Side-chain changes in a nanobody against a MoaD/ThiS family protein

The target was a MoaD/ThiS family protein from Leptospirillum ferrooxidans.

Target sequence: MSESEDQSPEATRSVTEEGTAPHHRVPTPIRVFNAQTGEHIEVPFQKRVSTLLLKLGLDSETVLVIQKDSLLLPGDSIDPQYEVEIRPVISGGSGS

Starting nanobody, numbered sequentially along the chain: QVQLVESGGGLVQAGGSLRLSCAASGSISSIYLTGWYRQAPGKQRDFLAVISSSGRARYADSVKGRFTISRDNAKNTAYLQMNSLKVEDTAVYYCAAEPLSPRRPLYWGQGTQVTVSS

This is the structural model for those sequences.
């Protein structure tokens, strides 16, 4: 409970983090979810899946790339508005 | 709930062709890929190909140029056309419904045997 937050007039919404509008248009970074490690990372803008994978040091033959519930191929463009999921192809496992 | 049934396996001579089918019971939404895998005795299950509901396909290098995955959305069926078969293609072939989101279940078929003789 942040009652001390309203010590300033109660009309002040403390929204500084999201209320900061960018005054320069920086290219939107690519948000990536690595499904193998469970990690979320950001990389500088990449136009295509192939350049994203190269940037991440990943072999396109070992992963599937998914955005907005769609399979992306190496030549496809990335929509920076949505997170890119990268997951390994299903293979190996416990001798299955 | 999705159930997958593979068919089309059998005995074929090297150099021959087979077409496998994977018929899904129940609705597979656009948030699933359909994939083909195989497992030879004593080996790990290997990825072969996946296809999206829109027809986008990805292949393992080991089968590019010889295998083609396709689907018929109206029949809720995916196909694996296997050409120029080799003895080392002998395996049980499985289809899978692979979710595009990790919160959805993965489904496997029971498999169909493909045996390639020299």
């Amino acid at each position: 409970m942040s009652e001390s937050e309203d010590q300033s007039p109660e009309a002040t919404r403390s929204v500084t983090e999201e209320g900061t509008a960018p005054h320069h248009r920086v290219p939107t970074p690519i948000r990536v979810f690595n499904a193998q490690t469970g990690e979320h990372i950001e990389v500088p803008f990449q136009k295509r899946v192939s350049t994203l994978l190269l940037k991440l040091g990943l072999d396109s033959e070992t992963v599937l790339v998914i955005q907005k519930d769609s399979l992306l191929l190496p030549g496809d463009s990335i929509d920076p508005q949505y997170e890119v999921e990268i997951r390994p192809v299903i293979s190996g496992g416990s001798g299955s | 709930q999705v159930q997958l049934v593979e068919s089309g396996g059998g005995l074929v001579q090297a150099g021959g062709s087979l077409r496998l089918s994977c018929a899904a019971s129940g609705s597979i939404s656009s948030i699933y890929l359909t994939g083909w895998y195989r497992q030879a005795p004593g080996k790990q299950r290997d990825f072969l190909a996946v296809i999206s509901s829109s027809g986008r396909a990805r292949y393992a290098d080991s089968v590019k140029g010889r295998f083609t995955i396709s689907r018929d959305n109206a029949k809720n069926t995916a196909y694996l056309q296997m050409n120029s078969l080799k003895v080392e293609d002998t395996a049980v072939y499985y289809c899978a419904a692979e979710p595009l989101s990790p919160r959805r279940p993965l489904y496997w078929g029971q498999g169909t045997q493909v045996t390639v003789s020299s």

All structures and binding effects described here came from computation, not from measurement.

The first step combined L33E, V50F and R58V. In the starting binder, L33 of CDR1 rested on target L71, V50 of CDR2 grazed target L64 and L71, and R58 hydrogen-bonded to the target backbone at S60 and E61. If these changes were made, the model predicted, binding would be severely compromised. No reliable pose emerged, so the blame could not be divided, although a charge beside a leucine was a plausible contributor.

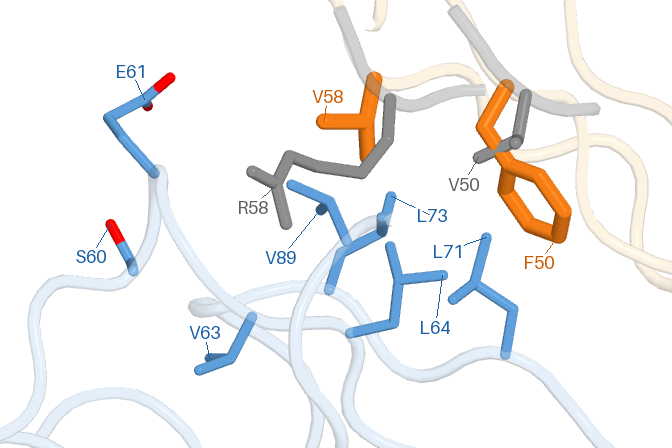
R58V and V50F laid onto the earlier pose near target S60, E61, L64 and L71, with old side chains gray, new ones orange and target residues blue. These views use one predicted model apiece and draw its polar contacts as dashes; the description keeps to bonds found in a majority of the models.

The next step tried R56F, R58F and P99D. Binder R56, in CDR2, lay against target L73 and formed a salt bridge with target D76. Binder R58 held the target backbone, and the backbone of P99, in CDR3, hydrogen-bonded to target R87. With these changes in place, the binder was predicted to fall far short of the starting design, still the current lead. It could not be placed with confidence, perhaps because both arginines facing acidic parts of the target were gone.

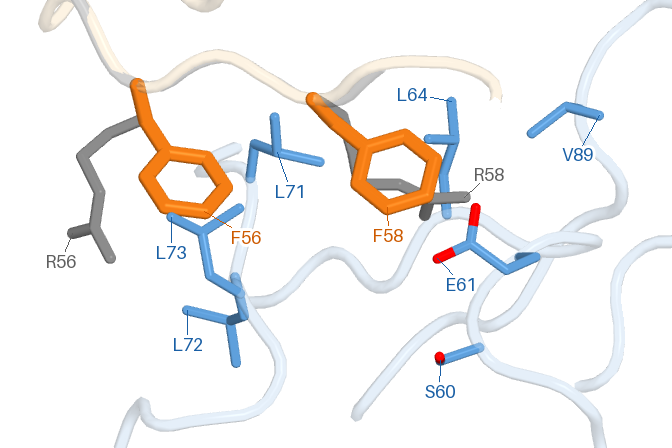
R58F and R56F laid onto the earlier pose near target S60, E61, L71 and L73.

R56V, R58N and P102Y replaced the same two arginines, along with a CDR3 proline that brushed target E85. The model indicated a much weaker interface and gave no dependable pose. Smaller replacements for the arginines thus fared like the aromatic ones, suggesting that lost interactions mattered more than bulk, though the tyrosine could also have contributed.

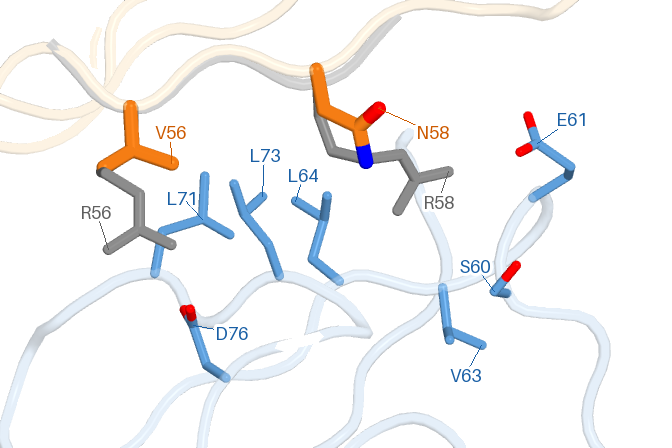
R58N and R56V laid onto the earlier pose near target S60, E61, L73 and D76.

S30D, R58L and P99D altered a CDR1 serine in faint contact with target D69, together with the hydrogen-bonding binder residues R58 and P99. Grafting them onto the current lead left its predicted grip about the same, and they were not kept. The pose shifted: binder L58 lay on target L73 and P74, neither aspartate found a steady partner, and binder E98 and R103 formed salt bridges with target R87 and E85, respectively. These pairings may have offset the lost bonds.

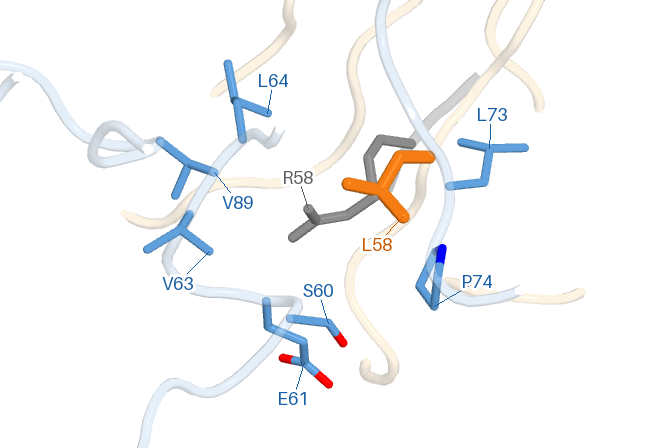
R58L with target S60, E61, L73 and P74.

R58K then changed only the arginine that lay against target E61 and bonded to the backbone there and at S60. If this change were made, binding would probably be improved, the model suggested, and the variant became the current lead. The lysine kept the bond to target S60 and settled against target L64, while binder E98 gained a salt bridge with target R87. The slimmer side chain seemed to fit better, offering an amine to the backbone and methylene groups to the leucine.

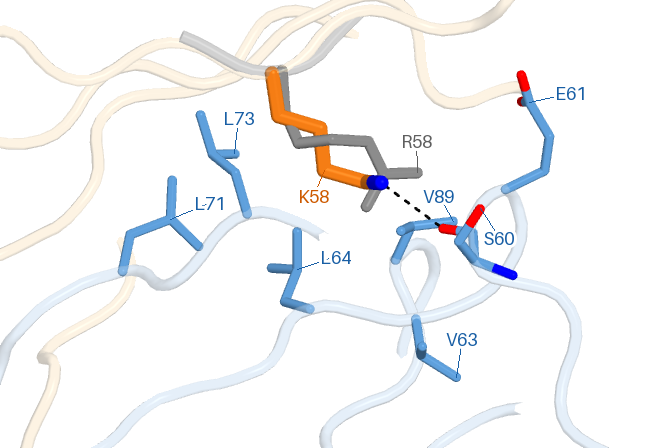
R58K with target S60, E61 and L64.

K58Y, S101R and P102Q replaced that lysine and two CDR3 residues: S101 skimmed target R87, and P102 skimmed target F33, E85 and R87. With these in place, the binder was expected to underperform the current lead by a wide margin. No trustworthy pose was found. Loss of the lysine's bond and a new positive charge near target R87 were both possible causes.

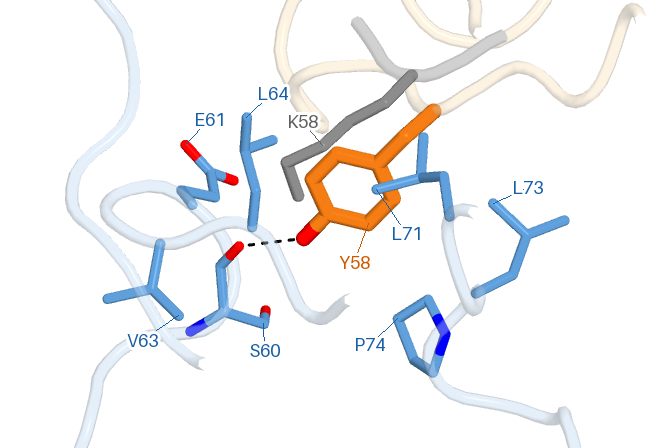
K58Y with target S60, E61, L64 and L73.

Y32L, S54Q and L106E came next. Binder Y32 in CDR1 and S54 in CDR2 had no steady contacts, and L106 in CDR3 only grazed target S91. According to the model, the changes strengthened the interface, and all three were carried forward. Binder L32 now sat against target I66 and D69, E106 against target I90, and the unchanged L33 reached target L64, while Q54 stayed free. Better nonpolar packing by CDR1 was a reasonable explanation, but no change was tested alone.

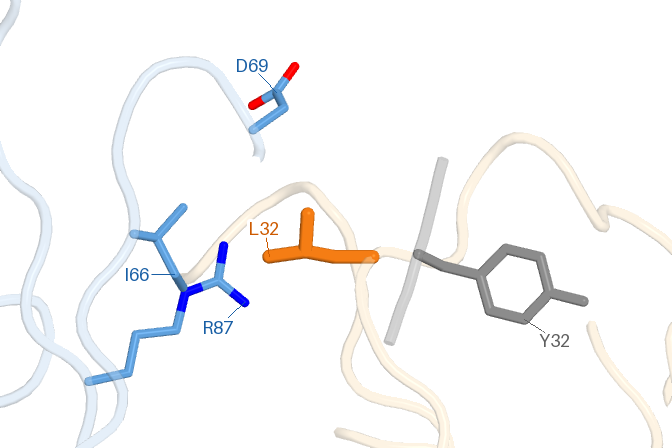
Y32L with target I66, D69 and R87.

P102E replaced a proline that by now nestled against target F33, E85 and R87. Grafting it onto the current lead loosened the predicted grip. The glutamate made only glancing contact with target R87, and binder P99 lost its backbone bond to that residue. The proline ring probably both fitted this patch and braced the loop, which a flexible acid could not do.

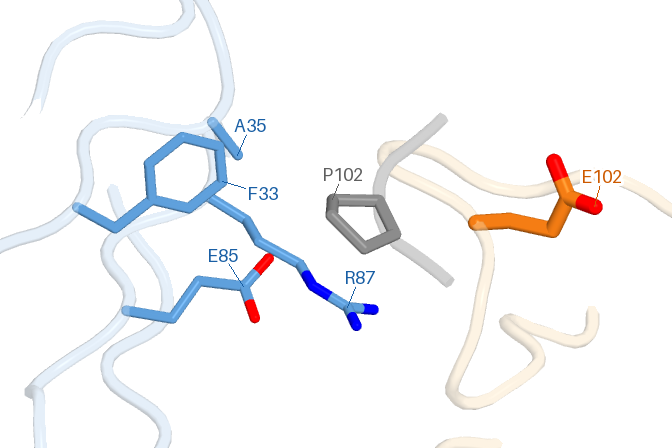
P102E with target F33, E85 and R87.

L32W, Q54D and A57F changed the leucine lying on target I66 and D69, the free glutamine, and a CDR2 alanine at the edge of target L71 and L73. If they were made, binding would be expected to suffer. The tryptophan held no steady contact, the other two new residues touched the target only lightly, and binder L33 came away from target L64 and L71. Position 32 may have been too confined for an aromatic ring, as tyrosine had made no steady contact there either.

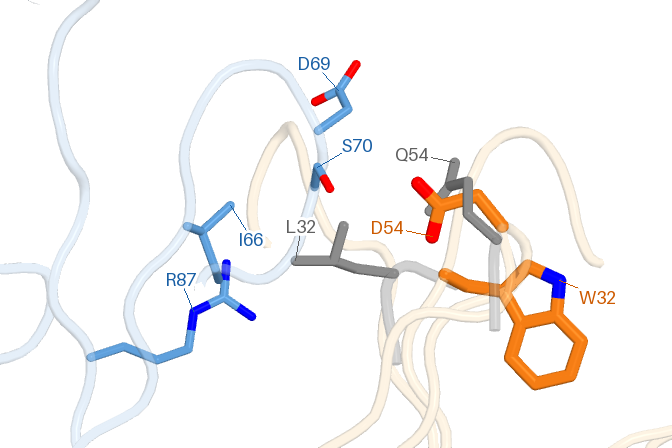
L32W and Q54D with target I66, D69 and S70.

E98L removed a CDR3 glutamate that lay against target L64 and I90 and formed a salt bridge with target R87. With it in place, the binder was predicted to outperform the current lead by a large margin, and took its place. The leucine merely brushed target L64 and R87, and some packing on target I90 was lost, but binder Y37 gained a hydrogen bond to the backbone of target V89, and binder E106 one to target S91. Stripping water from a carboxylate among nonpolar residues had perhaps cost more than the salt bridge repaid.

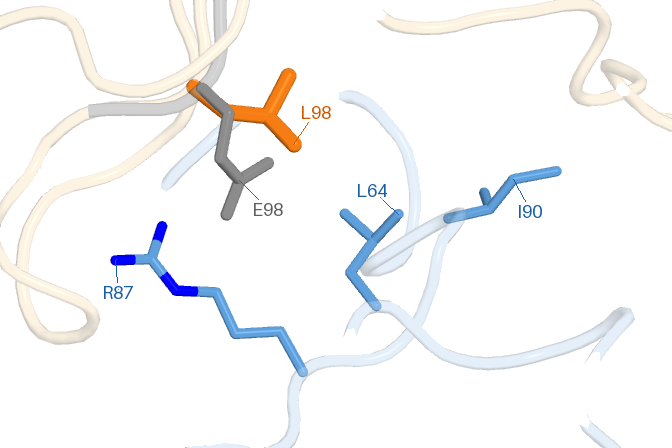
E98L with target L64, R87 and I90.

A57Y enlarged the alanine that lightly touched target L71 and L73. The model said this weakened the interface. The tyrosine made the same marginal contacts, so the contacts did not explain the loss.

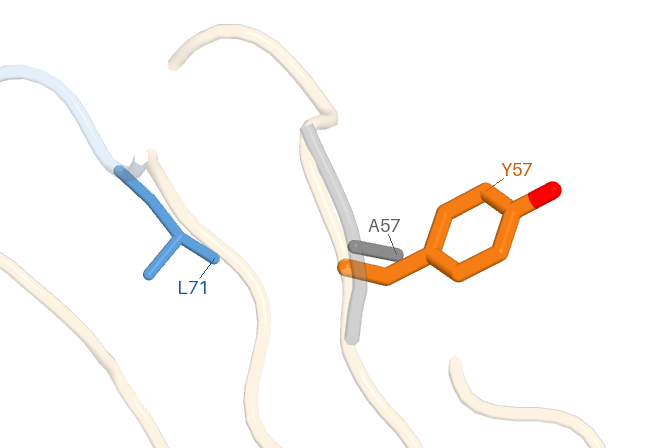
A57Y with target L71.

P102R put a positive charge where the proline rested on target F33 and E85. Grafting it onto the current lead loosened the computed grip. This was despite the arginine keeping both contacts and adding salt bridges with target E83 and E85. Since either charge had fared worse here, the proline's shape and rigidity probably counted for more than ion pairs.

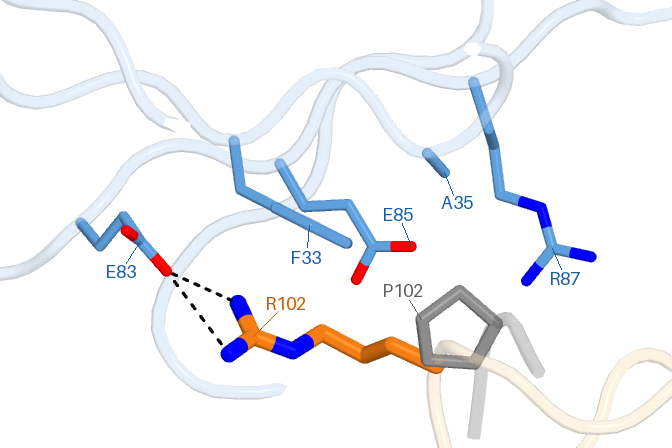
P102R with target F33, E83 and E85.

L33F, R56P and P99Q touched all three binding loops. Binder L33 lay on target L71, R56 spanned target L71 and L73 and paired with D76, and binder P99 bonded to target R87. If these changes were made, predicted binding would be badly compromised. In a shifted pose, the new phenylalanine met target I66, S70 and L71, but the new proline retained only target L73 and the glutamine had no stable partner. Salt bridges gained by binder R104 apparently could not make up for the lost link to target D76 and the lost backbone bonds to target R87.

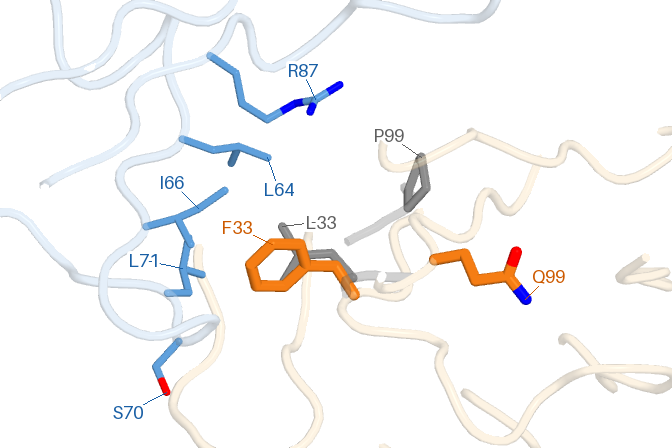
L33F and P99Q with target I66, S70, L71 and R87.

L32K, R56N and S101L replaced the leucine on target I66 and D69, the arginine paired with target D76, and the serine skimming target R87. With them in place, the binder fell far below the current lead in the prediction. The lysine formed a salt bridge with target D69 but left I66, the asparagine hydrogen-bonded to target S70, and the new leucine reached target F33. Losing binder R56 was again a likely cause, though binder L100 also lost its backbone bond to target R87.

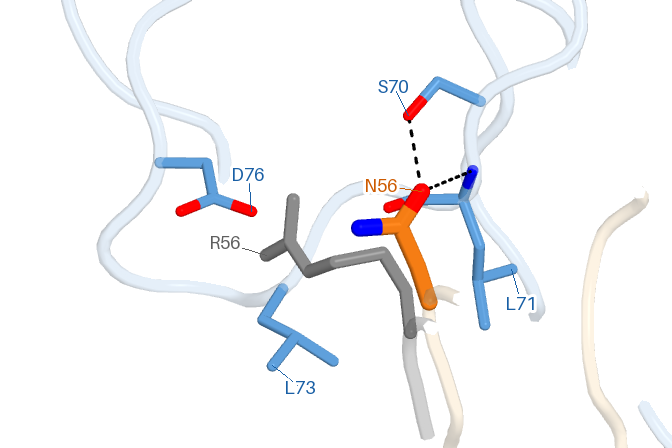
R56N with target S70, L71, L73 and D76.

L33I, Y59F and E106Q were conservative changes to the leucine on target L71, a CDR2 tyrosine grazing target E61, and the glutamate bonded to target S91. The model reported a weaker interface. The isoleucine touched target I66 as well as L71, the phenylalanine still grazed target E61, and the glutamine bonded to the backbone of target S91. These contacts offered no clear reason for the decline.

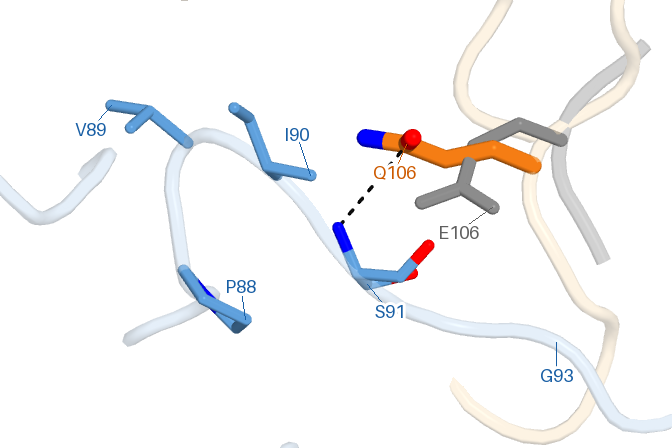
E106Q with target I90 and S91.

R56E, made alone, reversed the charge of the residue that lay across target L71 and L73 and paired with D76. Grafting it onto the current lead greatly loosened the modelled grip. The glutamate scarcely reached target L71, and the salt bridge was gone. Arginine probably suited the site because its long stem covered the leucines while its tip met the aspartate, consistent with the poor predictions for every variant that replaced it.

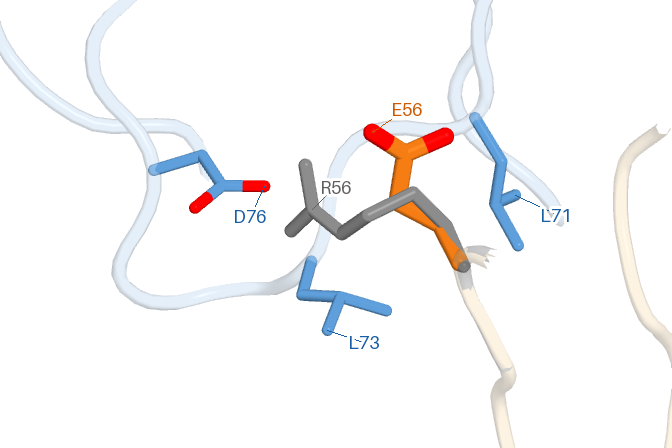
R56E with target L71, L73 and D76.

P105Y changed a CDR3 proline with no steady target contact. If it were made, the model suggested, binding would probably be compromised. The tyrosine found no partner either, but the pose moved: binder P99 and L100 lost their backbone bonds to target R87, while binder R103 gained salt bridges with target D69 and E85. The proline at 105 may have acted indirectly, by shaping the loop.

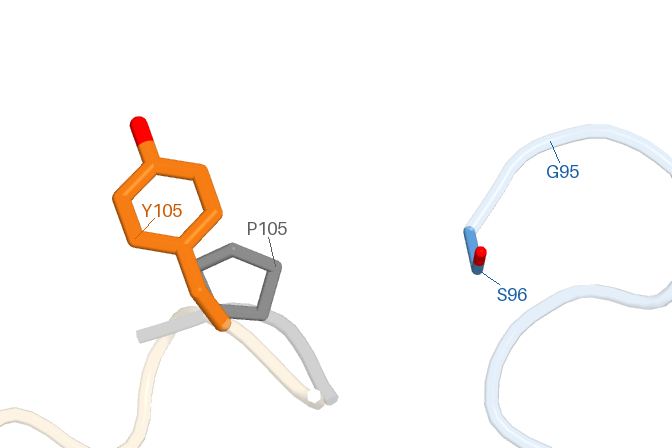
P105Y with target G95 and S96.

L33K placed a charge on the CDR1 position that rested on target L71. With it in place, the binder was predicted to do far worse than the current lead, and no reliable pose remained. Together with the earlier variant carrying glutamate here, this suggested that the nonpolar patch tolerated neither charge.

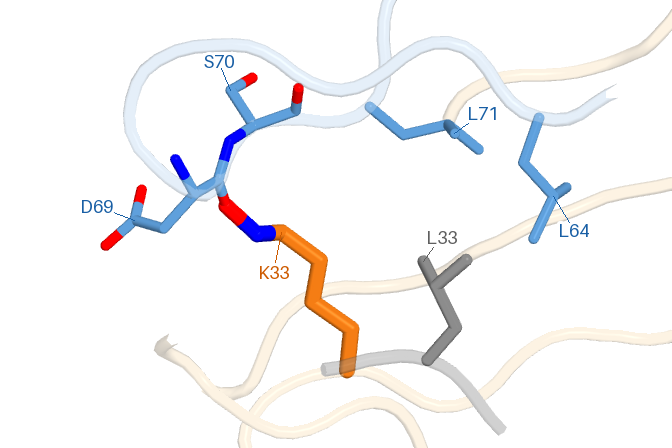
L33K with target L64, D69 and L71.

P105D returned to the proline that had no steady partner on the target. In the model, it weakened the interface. The aspartate made no lasting contact, and despite some gains elsewhere, binder D61 lost its backbone bond and packing with target E61, and binder P99 its bond to target R87. Two very different replacements had now broken that same bond to R87, supporting a structural role for binder P105.

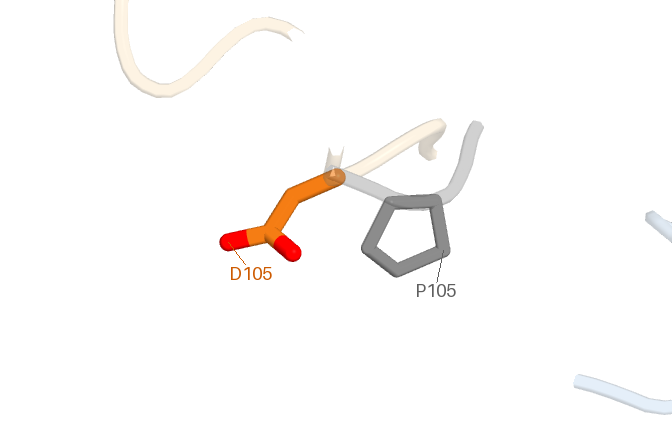
P105D, with the old binder laid onto the new pose and no target residue near enough to be drawn.

The best design overall carried Y32L, S54Q, R58K, E98L and L106E. It was predicted to bind far better than the starting nanobody, through a confidently modelled interface.

Final sequence: QVQLVESGGGLVQAGGSLRLSCAASGSISSILLTGWYRQAPGKQRDFLAVISSQGRAKYADSVKGRFTISRDNAKNTAYLQMNSLKVEDTAVYYCAALPLSPRRPEYWGQGTQVTVSS

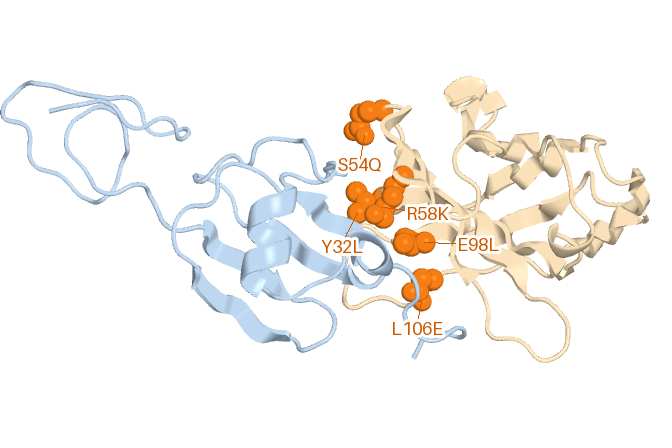
The whole final complex, with the target pale blue, the binder pale orange and the side chains that differ from the start as orange spheres.

Against this target, the predictions favored aliphatic side chains of moderate size over the target's nonpolar residues: leucine at binder position 32 for target I66, leucine at 33 for target L71, and leucine in place of glutamate at 98, near target L64. In CDR2 they favored two long, positive side chains, arginine at 56 to cover target L71 and L73 and pair with D76, and lysine at 58 to meet target L64 and the backbone of S60. Binder framework residues Y37 and F47, never varied, covered target V89 and I90, while binder D61 met target E61 and binder E106 hydrogen-bonded to target S91.

The predictions also favored preserving the shape of CDR3, with the backbone bonds of binder P99 and L100 to target R87, proline at 102 against target F33 and E85, and proline at 105 apparently supporting the loop. They disfavored replacing binder R56, placing a charge at 33 or 102, and adding aromatic bulk at 57 or, less certainly, at 32. Extra salt bridges were no dependable gain when they came at the expense of nonpolar packing or loop geometry.